# Shaping an antibody Fv against a TraR/DksA regulator

Our starting design is an antibody Fv that sits across a largely helical face of its target, a TraR/DksA family transcriptional regulator from Gammaproteobacteria. The structures and binding effects here all come from modelling, and none is an experimental measurement.

Target: MNANDTIREQLQSLAAELQHRLERISAHERHEEGPPSQDFAEQATERENDDVIGALAVDTRHQLGLVRKALERLDAGEYGLCVECGEPIAPARLAALPWAQLCVKCAAQREKR

Starting design: VH: EVQLVESGGGLVQPGGSLRLSCAASGFPFKKFAMSWVRQAPGKGLEWVSVILEEDDTDYADSVKGRFTISRHNSKNTLYLQMNSLRAEDTAVYYCARINFPESVWGQGTTVTVSS VL: DIVMTQSPSFLSASVGDRVTITCRASQGVSFLTVAWYQQKPGKAPKLLIYATILLHSGVPSRFSGSGSGTEFTLTISSLQPEDFATYYCQQTDEEGRLTFGQGTKLEIK

Structure prediction before any mutation:
């Protein structure tokens, strides 16, 4: 088994877990786990929880997207190339951040924009 | 079997210098980011430095300008050159490979800065 | 620089209790880069959870993680005597810098 097969397995496991997390968050957003409380104080607390859960769903979808994009790039033979400048991403950076799409230089430039 | 073994710790006077070494085995050393993490007696973990490639390094503010991380890839060895040592640098120093999804740590080497 | 702040700093609980340790980042971070460590006295830290939610190999299922944005939690669903330890959250940024929380010492009553 080569290094890309190992990275692929790790990213696939992560994507599956993130998908499960997103499904549980989405079920809670629809209140499938129970009706809303009738108490005003409890309703205000539930609305705060709904807002937090909505932000978690957005963040989970974004992170799942990064992982899925890395898997697509593995399949296309493009994994490990910076999407902005085309140069190889350092192996140590990919070991730390397997979903990285940018080299350190381009990532730093994106942060300044 | 992945192993990290630190050495080079000891007692040193304030203002002195010391070089820590970390011998790595069991993995393709040059492909991994390597870190130094320290822990003062009775205190929490404090990141010290990271090296991704020989010229891709970073440091905690508390050690910047005094410590230099480096690696010798053909010897599978990580280094930390510590200059202008202070009493607050007293700690156990760990060599670590903290990379997704794994974490490998050495046993630590103790640095004591005291008059 | 990102600062990770844990609460509580000390926690005392009984065997069988559910405990929760919280870590707050000073700015939003990718939960893919957040990990939790367990450290027992005189030993190096041991990875428990990576990517906020994934158990490292060999870690008991009573450990779980959650969080996103700025707030992350470690939960032990049924505390065991061997869980006496100090727990750290840790984040890795885009440049490879590591940040640890200050630690939570868990004592078993």
């Amino acid at each position: 088994m080569n290094a890309n097969d190992t990275i692929r397995e790790q990213l696939q496991s992560l994507a599956a877990e993130l998908q499960h997390r997103l499904e549980r968050i989405s079920a809670h957003e629809r209140h499938e786990e129970g009706p809303p409380s009738q108490d005003f104080a409890e309703q205000a607390t539930e609305r705060e929880n709904d807002d937090v859960i909505g932000a978690l769903a957005v963040d989970t979808r974004h992170q799942l997207g990064l992982v899925r994009k890395a898997l697509e790039r593995l399949d296309a033979g493009e994994y490990g190339l910076c999407v902005e400048c085309g140069e190889p991403i350092a192996p140590a950076r990919l070991a730390a951040l397997p979903w990285a799409q940018l080299c350190v230089k381009c990532a730093a430039q994106r942060e300044k924009r | 079997e992945v192993q990290l073994v630190e050495s080079g710790g000891g007692l040193v006077q304030p203002g002195g210098s010391l070089r820590l070494s970390c011998a790595a085995s069991g993995f393709p050393f040059k492909k991994f980011a390597m870190s130094w993490v320290r822990q003062a007696p009775g205190k929490g973990l404090e990141w010290v430095s990271v090296i991704l490639e020989e010229d891709d390094t970073d440091y905690a503010d508390s050690v910047k300008g005094r410590f230099t991380i480096s690696r010798h890839n053909s010897k599978n060895t990580l280094y930390l050159q510590m200059n202008s040592l202070r009493a607050e640098d007293t700690a156990v120093y760990y060599c670590a490979r903290i990379n997704f999804p794994e974490s490998v740590w050495g046993q630590g080497t103790t640095v004591t800065v005291s008059s | 620089d990102i600062v990770m702040t844990q609460s509580p700093s000390f926690l005392s609980a009984s065997v069988g209790d559910r405990v929760t340790i919280t870590c707050r980042a000073s700015q939003g971070v990718s939960f893919l880069t957040v990990a939790w460590y367990q450290q027992k006295p005189g030993k190096a830290p041991k990875l428990l959870i990576y990517a906020t939610i994934l158990l490292h190999s060999g870690v008991p299922s009573r450990f779980s993680g959650s969080g996103s944005g700025t707030e992350f939690t470690l939960t032990i669903s049924s505390l065991q005597p061997e869980d006496f330890a100090t727990y750290y959250c840790q984040q890795t940024d885009e440049e490879g810098r590591l940040t640890f929380g200050q630690g939570t010492k868990l004592e078993i009553k």

Numbering is sequential along each chain. Binder residues carry the label VH or VL, and unlabelled residues are the target's.

VH meets the stretch from Ala90 to Trp99, while VL lies against the helices bearing Arg21 and Gln63 and reaches across to Arg93. Both chains touch Leu14 and Trp99. Each trial modifies the best design so far, which we call the reference.

## Trial 1

We begin with glutamate in place of VL Leu32, which packs on Leu14, Gln63 and Trp99, and leucine in place of VL Ile53, which touches Arg21. Predicted affinity is lower, and no reliable pose emerges. Burying a charge among hydrophobic side chains is a plausible cause, though either substitution could contribute.

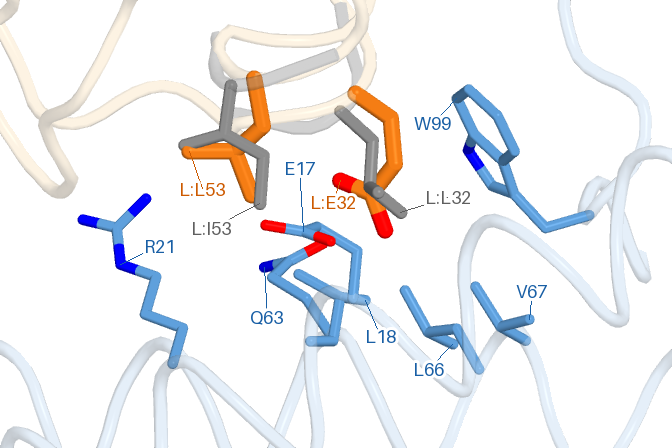
VL Glu32 and VL Leu53 are overlaid on the reference pose near Trp99 and Arg21, with old side chains gray, new ones orange and target residues blue. These views use one predicted model apiece and draw its polar contacts as dashes; the discussion ignores those that don't recur across predictions.

## Trial 2

Next comes histidine in place of VH Ala33, which grazes Ala92, with aspartate in place of VH Asn99, which contacts Ala95 and hydrogen-bonds to the Ala96 backbone. The pair is computed to be unfavorable, and its placement is uncertain. Aspartate lacks asparagine's hydrogen-bond donor, which may matter here.

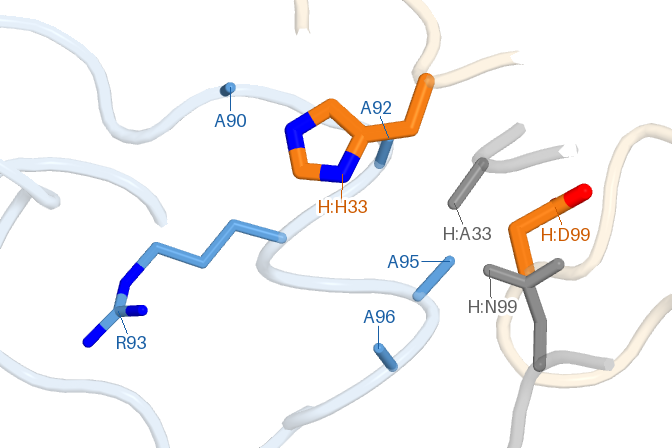
VH His33 and VH Asp99 appear with Ala92, Ala95 and Ala96.

## Trial 3

We try arginine in place of VL Leu32, beside Leu14 and Trp99, and tyrosine in place of VL Glu94, which forms a salt bridge and backbone hydrogen bond with Arg93. This is expected to reduce affinity. Without a dependable pose, we can only suspect the lost charge pair, the new charge at a hydrophobic site, or both.

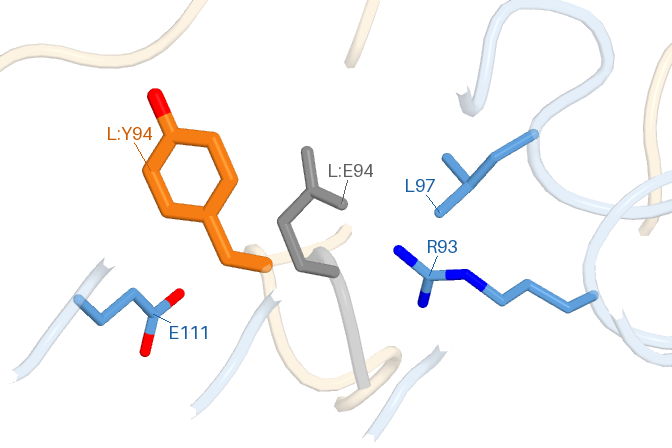
VL Tyr94 is overlaid on the reference pose near Arg93.

## Trial 4

Now we put leucine in place of VH Phe100, whose ring rests on Leu14, Pro98 and Trp99. The variant is inferior by the score and has no convincing pose. Leucine is still hydrophobic, so this patch probably needs the ring's size or flatness.

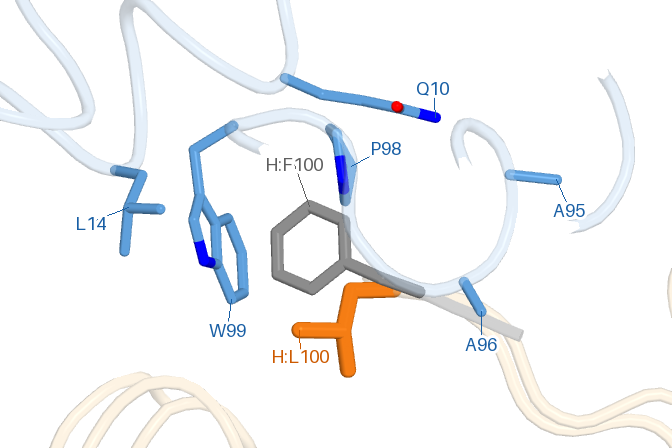
VH Leu100 appears with Leu14, Pro98 and Trp99.

## Trial 5

VL Glu95 lies close to another negative charge, Glu111. With leucine in its place, predicted affinity is much higher, and this becomes the reference.

The leucine packs on Ala107, Ala108 and Glu111. VL Arg97 gains a salt bridge to Glu111, although VL Asp93 also comes near that acid. The likely benefit is trading a repulsion for nonpolar packing against a helix whose small alanines leave room.

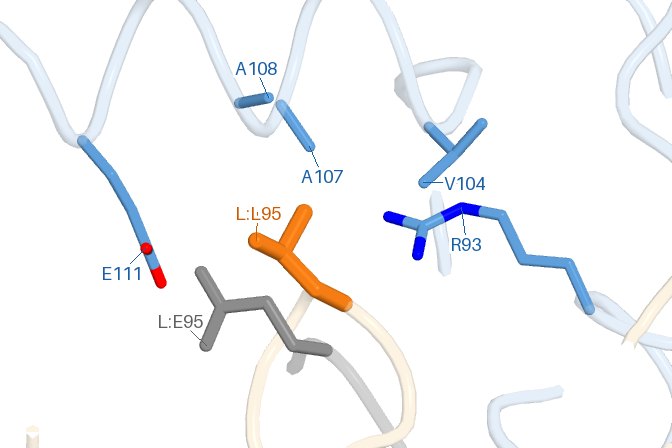
VL Leu95 appears with Ala107, Ala108 and Glu111.

## Trial 6

Here we have serine in place of VH Asp56, which only brushes Val104. The substitution is computed to be strongly unfavorable, leaving the pose unresolved. So faint a contact does not explain the loss.

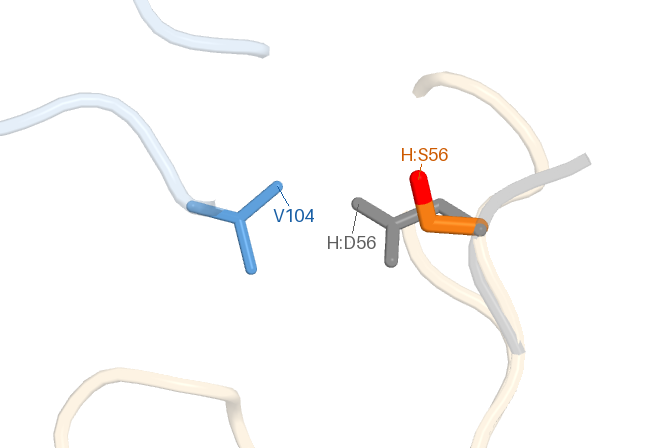
VH Ser56 is overlaid on the reference pose near Val104.

## Trial 7

We put leucine in place of both VH Lys31, which skims Ala3, Pro91, Ala92 and Ala95, and VH Glu53, which packs on Ala90. Predicted affinity is far lower, with no trustworthy pose. These positions may prefer polar side chains, but we cannot separate their effects.

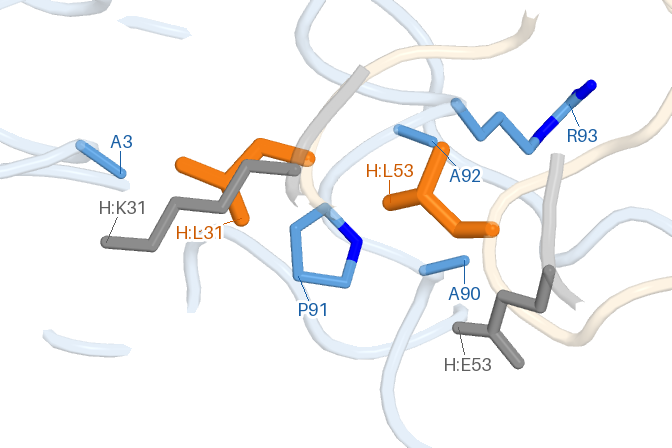
VH Leu31 and VH Leu53 are overlaid on the reference pose near Ala90, Pro91 and Ala92.

## Trial 8

This trial combines methionine in place of VH Ala33, barely touching Ala92, with asparagine in place of VL Arg97, the partner of Glu111. Predicted affinity is essentially unchanged, so the reference stays. Methionine reaches Ala96, while asparagine finds no steady contact. The new packing and the easing of VL Asp93's repulsion may offset the lost bridge.

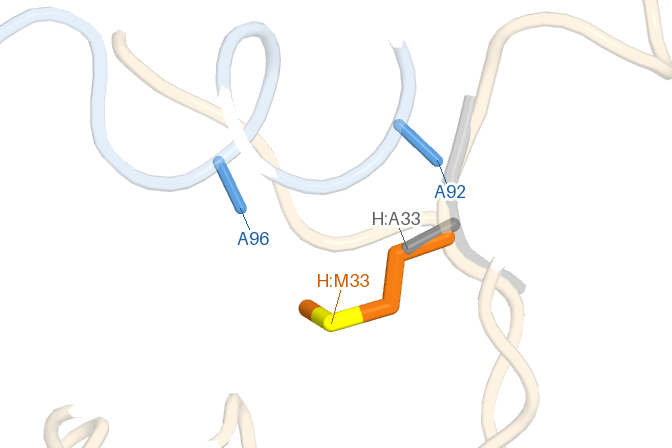
VH Met33 appears with Ala92 and Ala96.

## Trial 9

We try asparagine in place of VH Lys31, loosely touching the region around Pro91, and methionine in place of VL Leu54, which contacts Glu17. The pair is expected to enhance affinity, and both carry forward.

Asparagine packs on Pro91, and its backbone hydrogen-bonds to that of Ala92. Methionine keeps Glu17 and adds Leu14, while VH Phe100 picks up Gln10. A shorter side chain may let the VH loop settle closer, and flexible methionine may extend the hydrophobic contact.

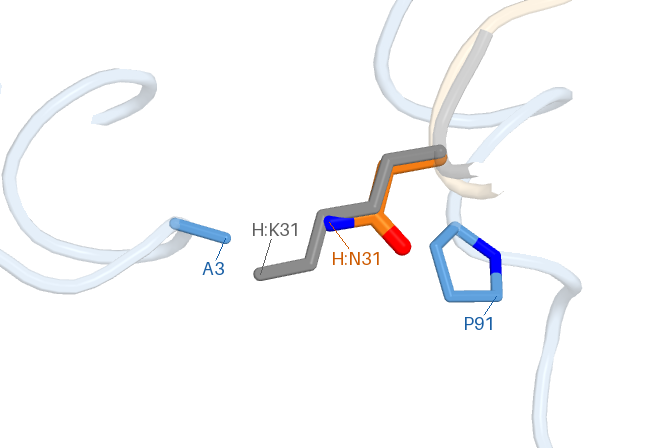
VH Asn31 appears with Ala3 and Pro91.

## Trial 10

Next is methionine in place of VH Ile98, which grazes Ala96, and threonine in place of VL Leu32, against Leu14, Gln63 and Trp99. By the score, the result is markedly inferior. Methionine barely meets Ala95, threonine loses Leu14, and neighboring VH contacts shift. Threonine may be too small and polar for the site, though it is not tested alone.

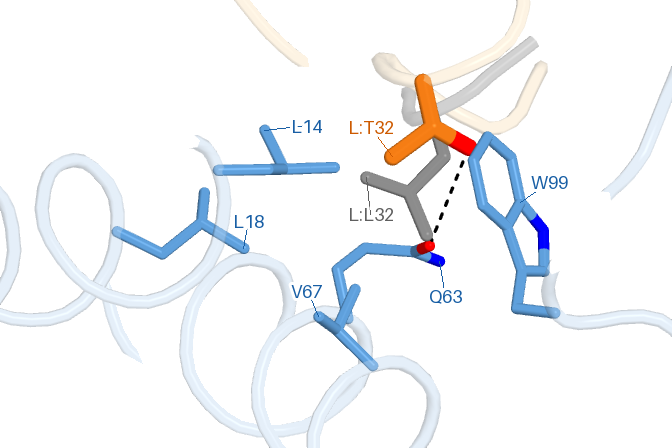
VL Thr32 appears with Leu14, Gln63 and Trp99.

## Trial 11

We put leucine in place of VH Phe32, which rests on Ala95, and arginine in place of VL Thr33, which brushes Leu97 and Trp99. Together they are expected to reduce affinity. Arginine packs on Leu97, but leucine hardly reaches Ala95, and contacts with Gln10 and Glu111 are lost elsewhere. The losses apparently outweigh the gain.

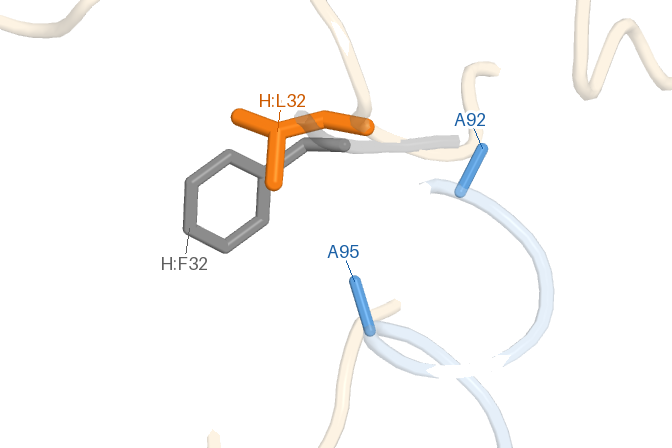
VH Leu32 appears with Ala92 and Ala95.

## Trial 12

Now consider serine in place of VL Ile53, which by now packs on Leu18 and Arg21, and leucine in place of VL Gly96, which has no steady contact. This combination is computed to be favorable and becomes the reference.

Leucine covers Ala96 and Leu97, plausibly filling empty hydrophobic space. Serine barely touches Arg21, which now hydrogen-bonds to the VL Gly67 backbone. VL Thr33 packs on Trp99, and packing on Gln10 gives way to a hydrogen bond from the VH Phe100 backbone. Neither substitution can take sole credit.

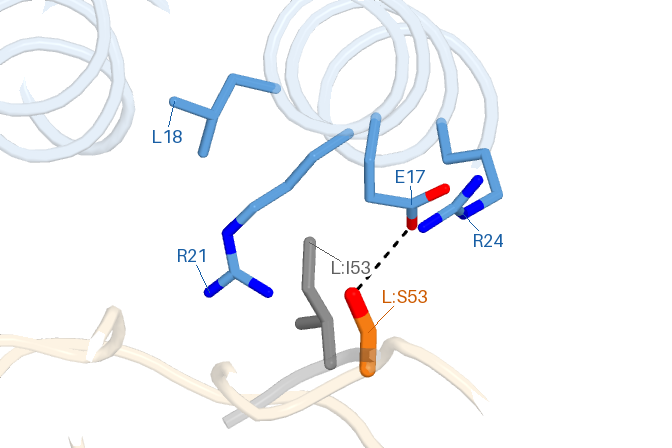
VL Ser53 appears with Leu18 and Arg21.

## Trial 13

We try lysine in place of VL Ser53, at the edge of Arg21, and tyrosine in place of VL Arg97, which pairs with Glu111. Predicted affinity is much lower. Lysine bridges to Glu17 but sits near positive Arg21, while tyrosine makes no lasting contact and VL Leu95 loses Ala107. Trial 8 tolerates losing the Glu111 bridge, so that alone seems an insufficient explanation.

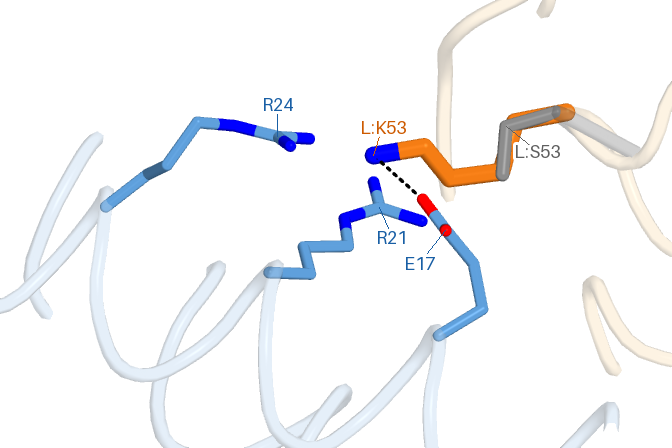
VL Lys53 appears with Glu17 and Arg21.

## Trial 14

Here we have asparagine in place of VL Phe31, which spans Leu18, Asp59, Thr60 and Gln63, and tyrosine in place of VL Ser53, just touching Arg21. The pair is computed to be about neutral and is not kept. Asparagine retains only Gln63, but tyrosine covers Leu18 and Arg21, so one ring may compensate for the other.

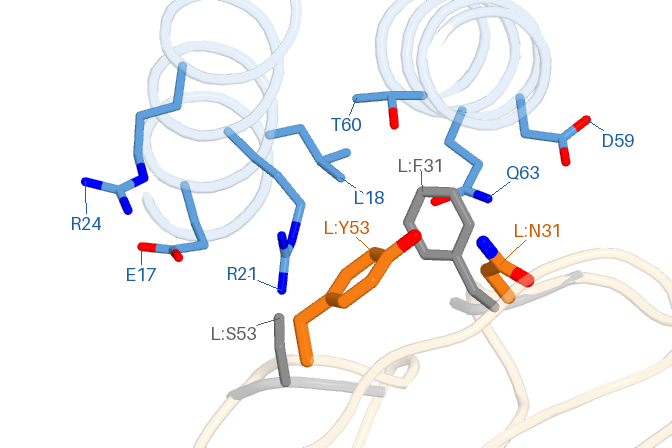
VL Asn31 and VL Tyr53 appear with Leu18, Arg21 and Gln63.

## Trial 15

We put glutamate in place of VH Leu52, which packs on Arg93, and phenylalanine in place of VL Leu95, on Ala107 and Ala108. By the score, this ties with the reference, which stays. Phenylalanine adds Val104 and Glu111, but glutamate only grazes Arg93, and VL Arg97 loses its bridge. Gains and losses may cancel.

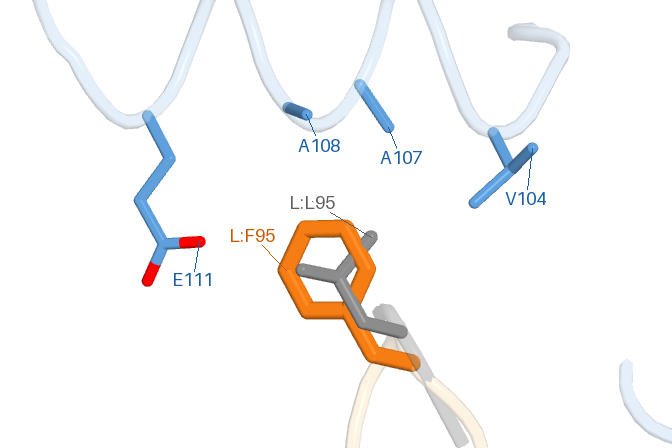
VL Phe95 appears with Val104, Ala107, Ala108 and Glu111.

## Trial 16

Next we test histidine in place of VH Phe32, on Ala95, and glutamate in place of VL Asp93, near Glu111. Little change in affinity is expected, and neither is retained. Histidine barely touches Ala95, and glutamate brushes Leu97. Relief of the repulsion with Glu111 may balance weaker packing and the loss of VL Arg97's bridge.

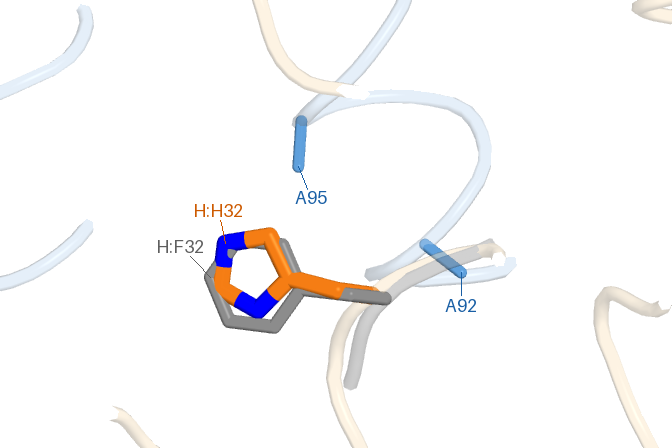
VH His32 appears with Ala92 and Ala95.

## Trial 17

VL Ser30 hydrogen-bonds to Gln63. Histidine in its place is computed to be unfavorable. The ring packs on Gln63 and Leu66, but the hydrogen bond disappears, suggesting that this small polar contact is worth more than added bulk.

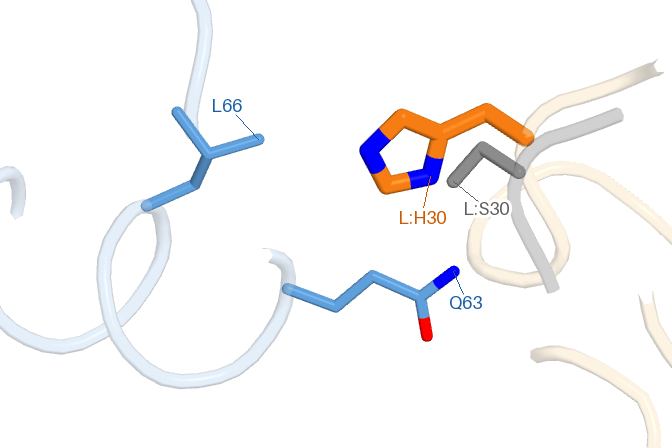
VL His30 appears with Gln63 and Leu66.

## Trial 18

We combine proline in place of VH Glu53, which contacts Ala90, with arginine in place of VL Leu32, against Leu14, Gln63 and Trp99. This is expected to reduce affinity sharply, and no credible pose is found. Proline may distort its loop, and arginine again brings charge to a hydrophobic site.

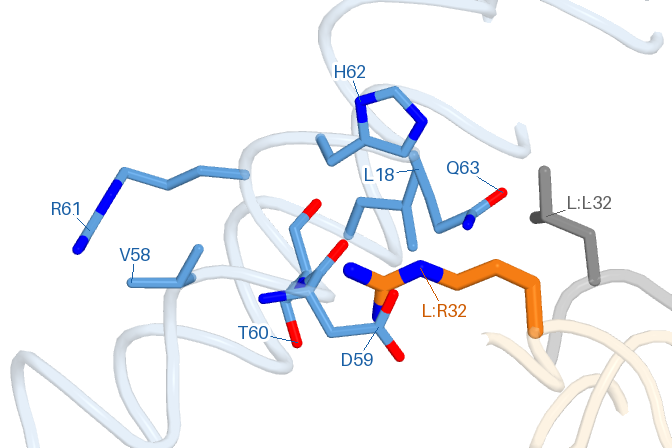
VL Arg32 is overlaid on the reference pose near Leu18, Thr60 and Gln63.

## What the target wants

The best design is the one from trial 12, carrying VH Asn31 and VL Ser53, Met54, Leu95 and Leu96. Its interface is confidently modelled, and its predicted affinity is much higher than at the start.

Final design: VH: EVQLVESGGGLVQPGGSLRLSCAASGFPFKNFAMSWVRQAPGKGLEWVSVILEEDDTDYADSVKGRFTISRHNSKNTLYLQMNSLRAEDTAVYYCARINFPESVWGQGTTVTVSS VL: DIVMTQSPSFLSASVGDRVTITCRASQGVSFLTVAWYQQKPGKAPKLLIYATSMLHSGVPSRFSGSGSGTEFTLTISSLQPEDFATYYCQQTDELLRLTFGQGTKLEIK

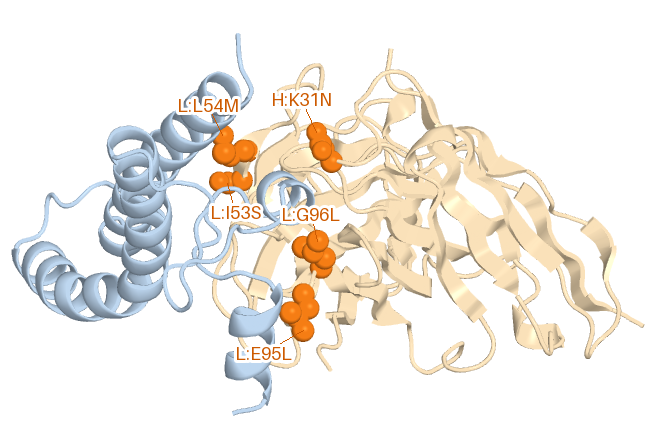
The final complex shows the target in pale blue and the binder in pale orange, with side chains that differ from the start as orange spheres.

The predictions favor a hydrophobic center around Leu14 and Trp99, with an aromatic ring at VH 100 and leucine at VL 32. They also favor a nonpolar side chain at VL 95, facing Ala107 and Ala108. Leucine at VL 96, methionine at VL 54, asparagine at VH 31 and serine at VL 53 belong in the picture too, though each is supported only as part of a pair.

Around that center, the predictions favor keeping VL Ser30 for its hydrogen bond to Gln63, and VH Asp56 for reasons that remain unclear. Paired trials also point to keeping VL Glu94 opposite Arg93, along with VH Glu53 and VH Asn99.

They argue against an acid at VL 95 beside Glu111 and, more tentatively, against charged or small polar residues at VL 32 and a positive charge at VL 53 beside Arg21.